Shaping an antibody Fv against a winged helix-turn-helix domain

A phenylalanine ends the target chain, presenting an aromatic ring right beside the positive charge of an arginine. The target is a winged helix-turn-helix domain-containing protein from unclassified Candidatus Omnitrophota, possibly just one domain of it, and the binder is an antibody Fv. All structures and binding effects described here are inferred by computation, not observed in experiments.

Target sequence: MITEIGIVAGDIWHYLDQHKTSTLSELVKGTDRNRNVILMSLGWLAREGHVILEDLGNDYRITLRF

Starting design: VH: QVQLQESGPGLVKPSETLSLTCTVSGGSISSSGYRWGWIRQPPGKGLEWIGSITSSGNTYYNPSLKSRVTISVDTSKNQFSLKMNSMTAADTAVYYCARIPLLFDSESGRIYPNLIDYWGQGTLVTVSS VL: QSALTQPPSVSGAPGQRVAISCTGSSAFNIGDNYVHWYQQLPRTAPKLLIYGSDRRASGVPDRFSGSQSGTSASLVITGLQPEDEADYFCQSPDDSLERIVFGTGTKVTVL

The two are predicted to dock like this:
Amino acid sequence: MITEIGIVAGDIWHYLDQHKTSTLSELVKGTDRNRNVILMSLGWLAREGHVILEDLGNDYRITLRF
Amino acid sequence: QVQLQESGPGLVKPSETLSLTCTVSGGSISSSGYRWGWIRQPPGKGLEWIGSITSSGNTYYNPSLKSRVTISVDTSKNQFSLKMNSMTAADTAVYYCARIPLLFDSESGRIYPNLIDYWGQGTLVTVSS
Amino acid sequence: QSALTQPPSVSGAPGQRVAISCTGSSAFNIGDNYVHWYQQLPRTAPKLLIYGSDRRASGVPDRFSGSQSGTSASLVITGLQPEDEADYFCQSPDDSLERIVFGTGTKVTVL
């Protein structure tokens, strides 16, 4: 679980670094990872201050901090 | 083990364009989790970050230099490059290329961005008429 | 632009303790960003010494330690050795301008 969350966090970071910004829906498609693991990894990244999550209502916008 | 080596001219005339290349060996520039950077140091002075690039070509530039800097990547040659226009005497410096990882530390359980884990040996660029 | 201030120099005799501060300004606050430290021996490229404010890079002796509190960070060298004579630079990101910022640099002299 923790190792998988860390691996997926790295995939998210790499995706965002390449694409500048993303929605959660685009991120799930683009990484081909389980949505629940994506959400847990985004929670970890956000708590560490690496990403900003913006609630769009039906989706989230994720922005990579520098 | 990864090594970075700068190459390019050591002398540039005022108003001309500096062109430097960094060749990466012992690793792939296309590996995920890295940005590739340029940093300079005027003789006897401090360090200044110029800019960084991802393997996909996304760039970040120091706002103070952005108008005259271009960084590019050539993954097929395992290289990235710096061009800096309108050189002046104030641009005389040692220029370093750098690897900037997203570092996972298993002991702390944390991810650390924006550090430089490998530096090139540096190349002196003198701007002189 | 250097927005991180370090003392220009510190000195100590072998075996002593020296500390190097790295302080933000009103224009740039380190905040909750990590601070990294680099050692630059004479006529060489810098080398990563401390990352994440307090983690030693591989091969760095445990006499080197880092910490961060509020708007400042600190590098401490205990048991000072002649080979520690070098320039030391702190570094942190500035998220608002999407840039990497280095400190002004500190020359450590071993007496």
């Amino acid at each position: 679980m923790i190792t998988e969350i860390g691996i997926v966090a790295g995939d998210i970071w790499h995706y965002l670094d390449q694409h500048k910004t993303s929605t959660l829906s685009e991120l799930v498609k683009g990484t081909d990872r389980n949505r629940n693991v994506i959400l847990m990894s985004l929670g970890w990244l956000a708590r560490e201050g690496h990403v900003i999550l913006e609630d769009l209502g039906n989706d989230y916008r994720i922005t990579l901090r520098f | 083990q990864v090594q970075l080596q700068e190459s390019g001219p050591g002398l540039v005339k005022p108003s001309e364009t500096l062109s430097l290349t960094c060749t990466v060996s012992g690793g792939s520039i296309s590996s995920s989790g890295y940005r590739w950077g340029w940093i300079r140091q005027p003789p006897g002075k401090g360090l200044e970050w110029i800019g960084s690039i991802t393997s996909s070509g996304n760039t970040y530039y120091n706002p103070s230099l952005k108008s005259r800097v271009t960084i590019s990547v050539d993954t097929s040659k395992n290289q990235f490059s710096l061009k800096m226009n309108s050189m002046t005497a104030a641009d005389t410096a040692v220029y370093y290329c750098a690897r900037i990882p997203l570092l996972f530390d298993s002991e702390s359980g944390r991810i650390y961005p924006n550090l430089i884990d490998y530096w090139g040996q540096g190349t002196l660029v003198t701007v002189s008429s | 632009q250097s927005a991180l201030t370090q003392p220009p120099s510190v000195s100590g005799a072998p075996g002593q303790r020296v500390a190097i501060s790295c302080t933000g300004s009103s224009a740039f606050n380190i905040g909750d960003n990590y601070v990294h430290w680099y050692q630059q021996l004479p006529r060489t490229a810098p080398k990563l010494l401390i990352y994440g404010s307090d983690r030693r890079a591989s091969g760095v002796p445990d006499r080197f330690s880092g910490s961060q509190s509020g708007t400042s960070a600190s590098l401490v060298i205990t048991g000072l050795q002649p080979e520690d004579e070098a320039d030391y630079f702190c570094q942190s990101p500035d998220d608002s301008l999407e840039r990497i910022v280095f400190g002004t640099g500190t020359k450590v002299t071993v007496l």

Numbering runs sequentially along each chain and follows no antibody scheme. Binder residues carry the prefix VH or VL, and residues without a prefix belong to the target.

In the starting model, the terminal phenylalanine, F66, is surrounded by side chains from both antibody chains, while its neighbour R65 forms salt bridges with VL D32 and VL D95. VH also lies along a helix bearing W13, H14, D17 and Q18, and its CDR-H3 loop reaches H50. Each variant is made from the best design so far, called the current lead, and compared with it.

When VH P113F is applied, binding is predicted to weaken. The proline, in CDR-H3, rests against H50, whereas the phenylalanine variant yields no reliable bound structure whose contacts could be examined. A large ring may fit poorly here, or the loop may need the rigidity of proline. The starting design remains the lead.

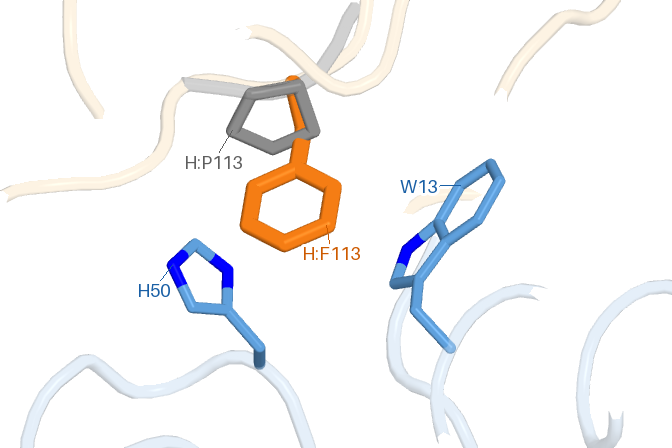
VH P113F, laid onto the earlier design's pose near W13 and H50, with the old side chain gray, the new one orange and target residues blue. Dashes in these pictures mark polar contacts in a single prediction; the text counts only contacts that most of the models share.

Against the current lead, the VL D95Y variant wins on predicted affinity. This CDR-L3 position gives up its salt bridge with R65, and the tyrosine lies against both R65 and F66. An aromatic ring can pair with an arginine and a phenylalanine at once, which may be worth more than an ion pair competing with water. The substitution is carried forward.

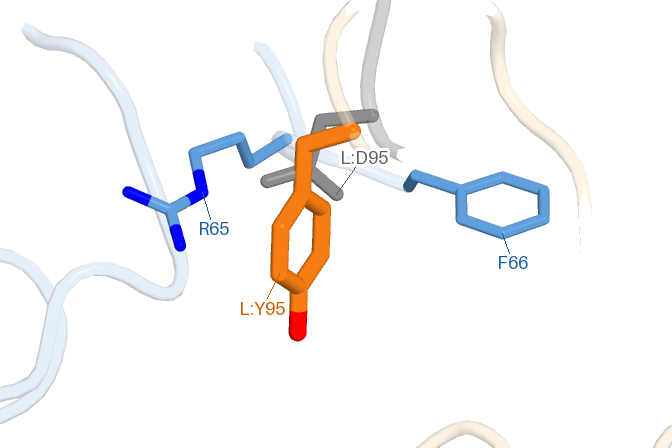
VL D95Y beside R65 and F66.

Given VL Y95T, the variant is expected to fall short of the current lead. Threonine is short and branched, with little surface to replace the ring spanning R65 and F66. No dependable pose emerges, so that explanation remains tentative. Tyrosine stays.

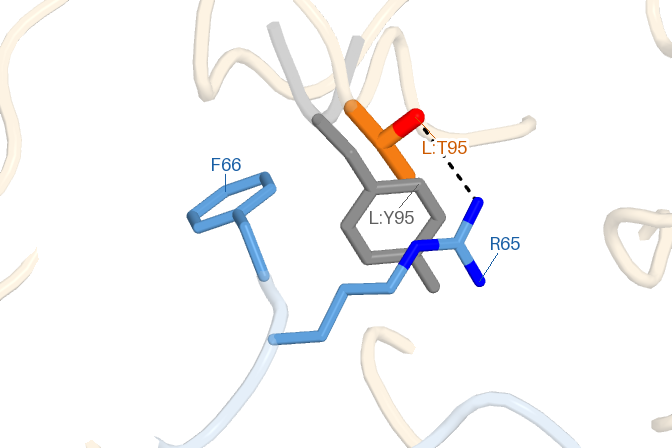
VL Y95T near R65 and F66.

If VL Y95S were made, binding would probably be compromised. Serine still touches R65 and forms hydrogen bonds to it and to the backbone of F66, and VH Y60 gains a hydrogen bond to D17. However, the ring's packing against F66 disappears, as does the hold of VH N114 on that residue. The new polar contacts apparently cannot make up the difference, and the lead is unchanged.

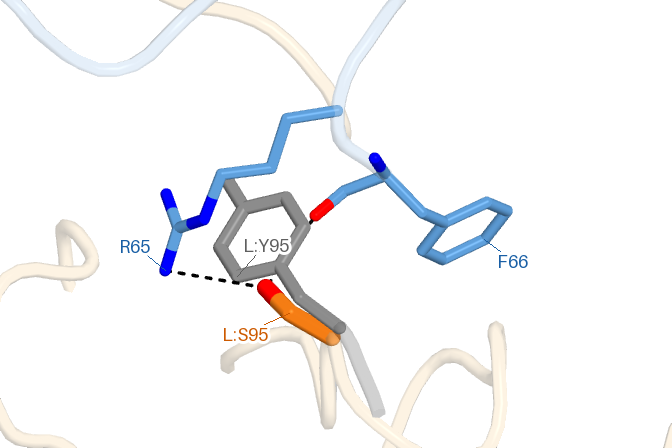
VL Y95S beside R65 and F66.

The binder bearing VH S32P/VL Y95T is predicted to hold the target less well than the current lead. In CDR-H1, the serine lies against H14, which the proline only grazes. The threonine reaches R65 but not F66, and VH N114 again loses its contacts with F66. Since VL Y95T is unfavorable alone, the proline's own effect is unknown. Neither substitution is kept.

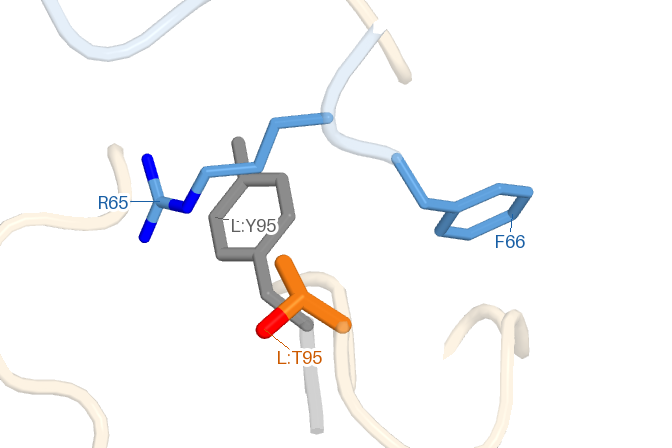
VL Y95T, from the double variant, near R65 and F66.

For VL Y95L, the computed comparison with the current lead comes out worse. Leucine offers a sizeable hydrophobic side chain in place of the ring on R65 and F66, but the complex cannot be modelled with confidence. Together with aspartate, threonine and serine, it suggests that this position benefits from a broad, flat ring more than from charge, hydrogen bonding or hydrophobicity alone. Tyrosine is retained.

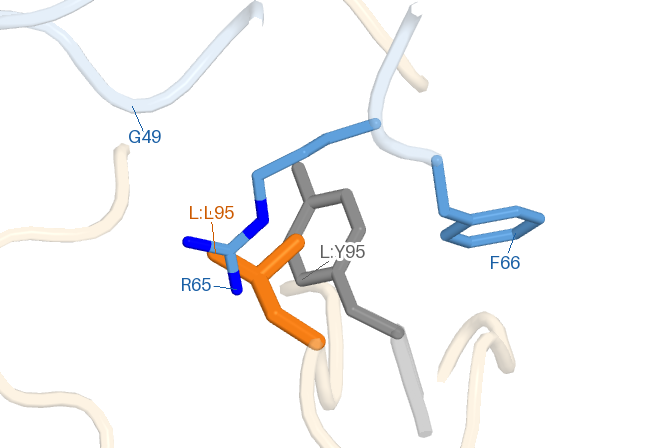
VL Y95L with G49, R65 and F66.

When VH I111Y is applied, the hold on the target should strengthen, according to the model. This CDR-H3 position keeps its backbone hydrogen bond to H50, while the new ring settles against G10 and its hydroxyl bonds to the backbone of G6. Glycines leave a helix's backbone exposed, so a flat ring with a polar tip plausibly suits this patch. VH S56 also gains a hydrogen bond to the backbone of Q18. This variant becomes the lead.

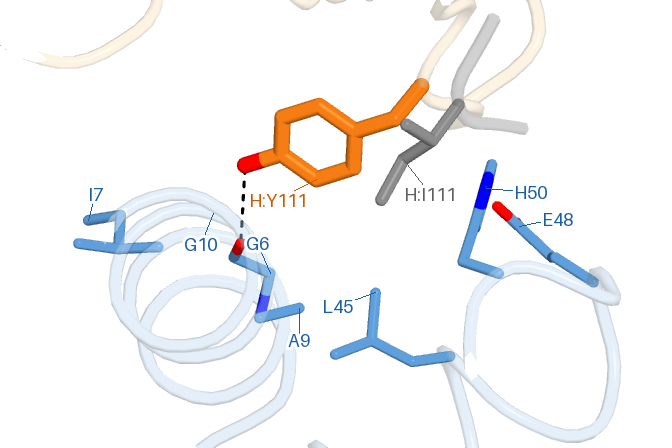
VH I111Y among target residues including G6, G10 and H50.

Against the current lead, the VH N114H/VL E98K variant has the higher predicted affinity. The histidine in CDR-H3 lies against F66 and bonds to its backbone just as the asparagine does, and the lysine in CDR-L3 touches F66 as the glutamate does. Elsewhere, VH R35 leaves W13 and gains a hydrogen bond to the F66 backbone, and VH Y111 meets W44. Replacing a negative charge with a positive one may suit the carboxylate that ends the modelled chain, but neither substitution can be credited separately. Both are carried forward.

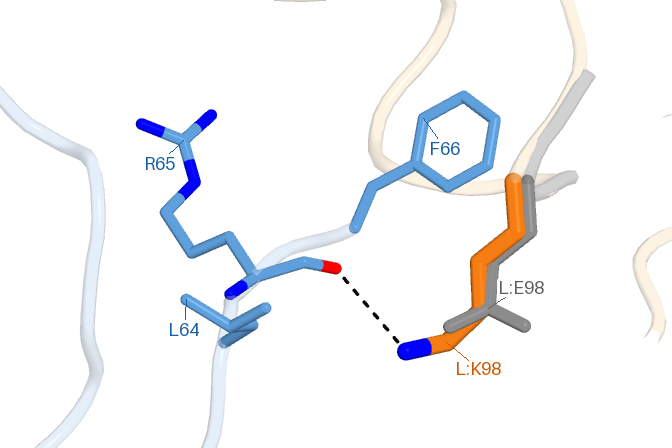
VL E98K, from the double variant, beside L64, R65 and F66.

Given VH G33N, the variant is expected to surpass the current lead in binding. Both glycine and asparagine at this CDR-H1 position merely brush H14. VH S32 gains contact with Q18, while VH R110 loses a salt bridge with E48. These contacts do not clearly explain the gain. The asparagine joins the lead.

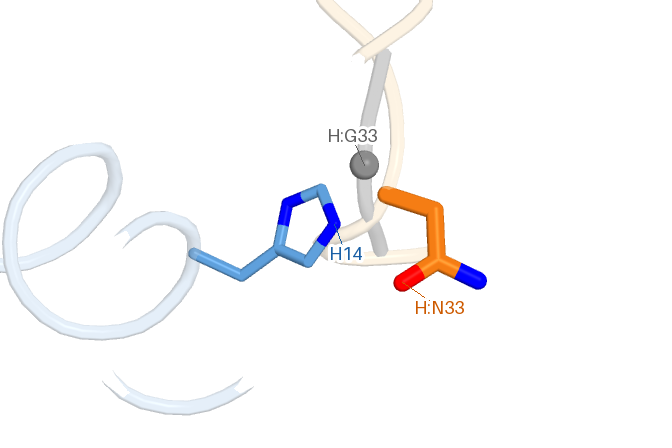
VH G33N near H14.

If VH R35Y were made, binding would probably be severely compromised. The arginine, in CDR-H1, links two parts of the site, lying against D17 in a salt bridge while bonding to the backbone of F66. Tyrosine keeps only a hydrogen bond to D17, and VH S32, VH S55 and VH S56 all lose contacts with Q18. New contacts from CDR-H3 to E48 and H50 do not compensate. The position seems to need arginine's charge and reach, and it is left unchanged.

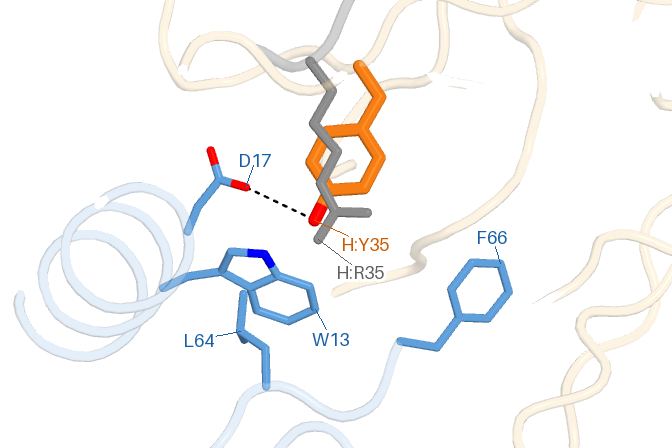
VH R35Y with W13, D17, L64 and F66.

The binder bearing VH N58Q/VH P113A is predicted to bind far less well than the current lead. The asparagine, in CDR-H2, bonds to the backbone of D17 and Q18 at the end of the helix and rests against K20. Glutamine, one methylene longer, loses those bonds and scarcely reaches K20. Alanine trades the proline's packing on H50 for glancing contact with W13 and H50. VH S55 and VH S56 also lose hydrogen bonds to Q18, although new contacts appear at H14 and E48. Either substitution could be responsible, and both are discarded.

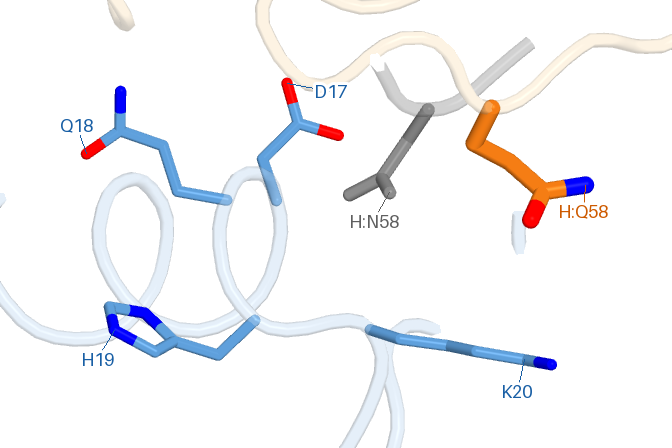
VH N58Q, from the double variant, near D17, Q18, H19 and K20.

For VH Y34V, the computed comparison favors the variant over the current lead. The tyrosine has no consistent contact with the target and the valine only skims D17, so the effect is probably indirect. Next door, VH N33 now bonds to the backbone of G10 and lies against W13, and VH S32 shifts from Q18 to H14, which VH L102 leaves. The smaller side chain may let CDR-H1 sit more closely on the helix. Valine is carried forward.

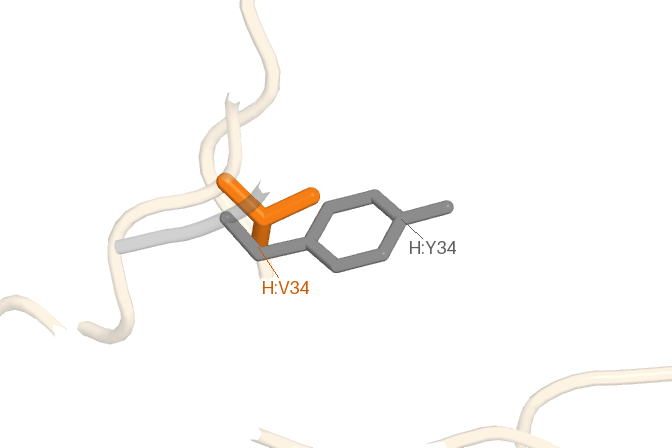
VH Y34V, with no target residue close enough to be drawn.

When VH N33G/VL Y95S is applied, binding is predicted to weaken greatly. In the lead, the asparagine bonds to the backbone of G10 and H14 and lies against W13 and H14, but glycine keeps only its own backbone bond to H14. Serine again exchanges the ring's packing on F66 for polar contacts. New hydrogen bonds form to H14 and R65, while others to Q18 and the F66 backbone are lost. Serine is unfavorable alone and glycine trails asparagine in an earlier lead, so both probably contribute. Neither is kept.

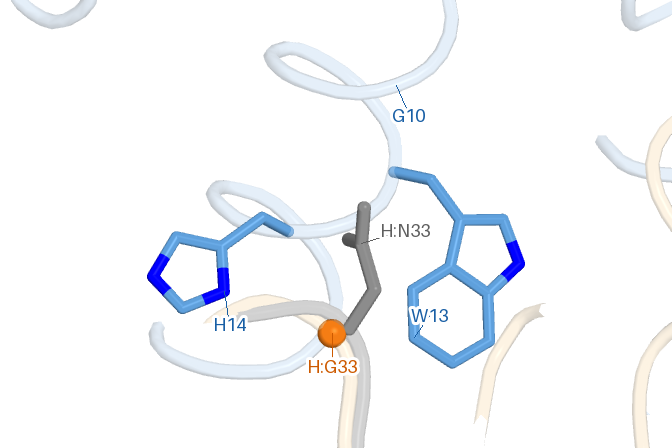
VH N33G, from the double variant, beside G10, W13 and H14.

Against the current lead, the VH H114Q variant roughly ties on predicted affinity. Glutamine preserves both the packing against F66 and the hydrogen bond to its backbone, and the framework residue VH W49 gains contact with F66. Asparagine, histidine and glutamine all make the same contacts here, which suggests that a hydrogen-bonding side chain of moderate size suffices. Histidine stays.

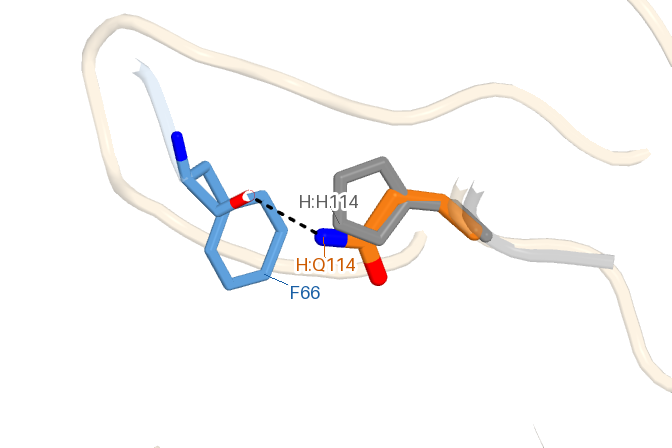
VH H114Q beside F66.

Given VH N33Y, the variant is expected to fall far short of the current lead in binding. Tyrosine lies against G10 and H14, bonds to D11 and retains its own backbone bond to H14. It gives up the asparagine's side-chain bonds to the helix backbone and the contact with W13. With glycine also ranking below asparagine, a compact polar side chain appears to fit best. The substitution is rejected.

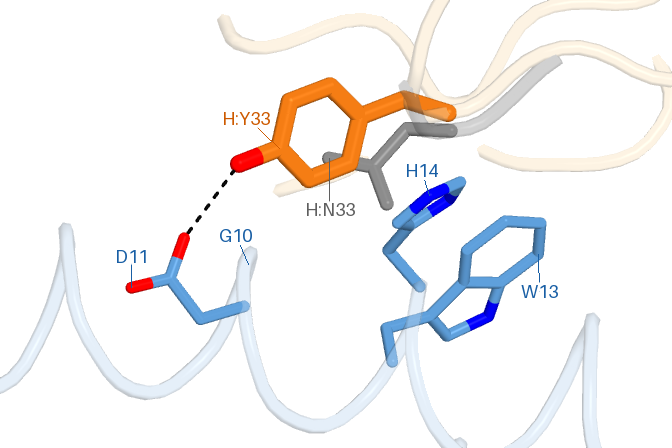
VH N33Y with G10, D11, W13 and H14.

The best design overall combines VH G33N/Y34V/I111Y/N114H with VL D95Y/E98K. It is predicted to bind far better than the starting design, and its interface is modelled with confidence.

Final design: VH: QVQLQESGPGLVKPSETLSLTCTVSGGSISSSNVRWGWIRQPPGKGLEWIGSITSSGNTYYNPSLKSRVTISVDTSKNQFSLKMNSMTAADTAVYYCARIPLLFDSESGRYYPHLIDYWGQGTLVTVSS VL: QSALTQPPSVSGAPGQRVAISCTGSSAFNIGDNYVHWYQQLPRTAPKLLIYGSDRRASGVPDRFSGSQSGTSASLVITGLQPEDEADYFCQSPDYSLKRIVFGTGTKVTVL

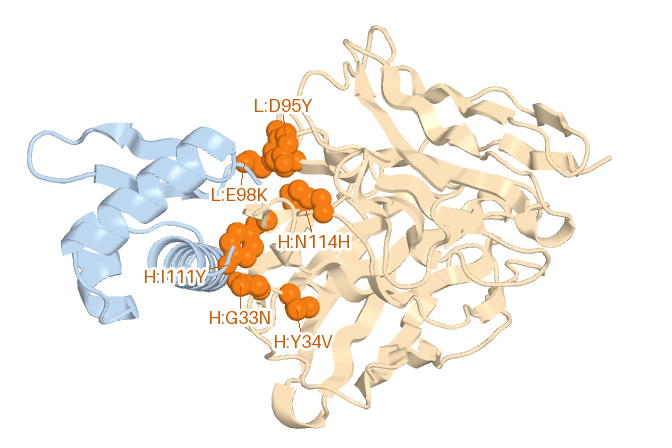
The whole final complex, with the target pale blue, the binder pale orange and side chains that differ from the start shown as orange spheres.

At the target's terminus, the predictions favor a tyrosine at VL 95 spanning R65 and F66, with VH Y60, VL P93, VL K98 and VL I100 also enclosing the phenylalanine. Its backbone takes a hydrogen bond from VH 114, where histidine and glutamine serve about equally. Along the helix, they favor arginine at VH 35 linking D17 to F66, tyrosine at VH 111 over G6 and G10, and a compact asparagine at VH 33, with valine in place of tyrosine at VH 34. They also support keeping VH P113 against H50 and VH N58 at the end of the helix, though the asparagine is changed only as part of a pair.

The predictions disfavor the small, acidic and aliphatic residues tried at VL 95, and the aromatic rings tried at VH 33, VH 35 and VH 113. In these models, a ring helps where it adds contact over a broad surface, and hurts where it displaces a well-placed polar side chain or a proline that already fits.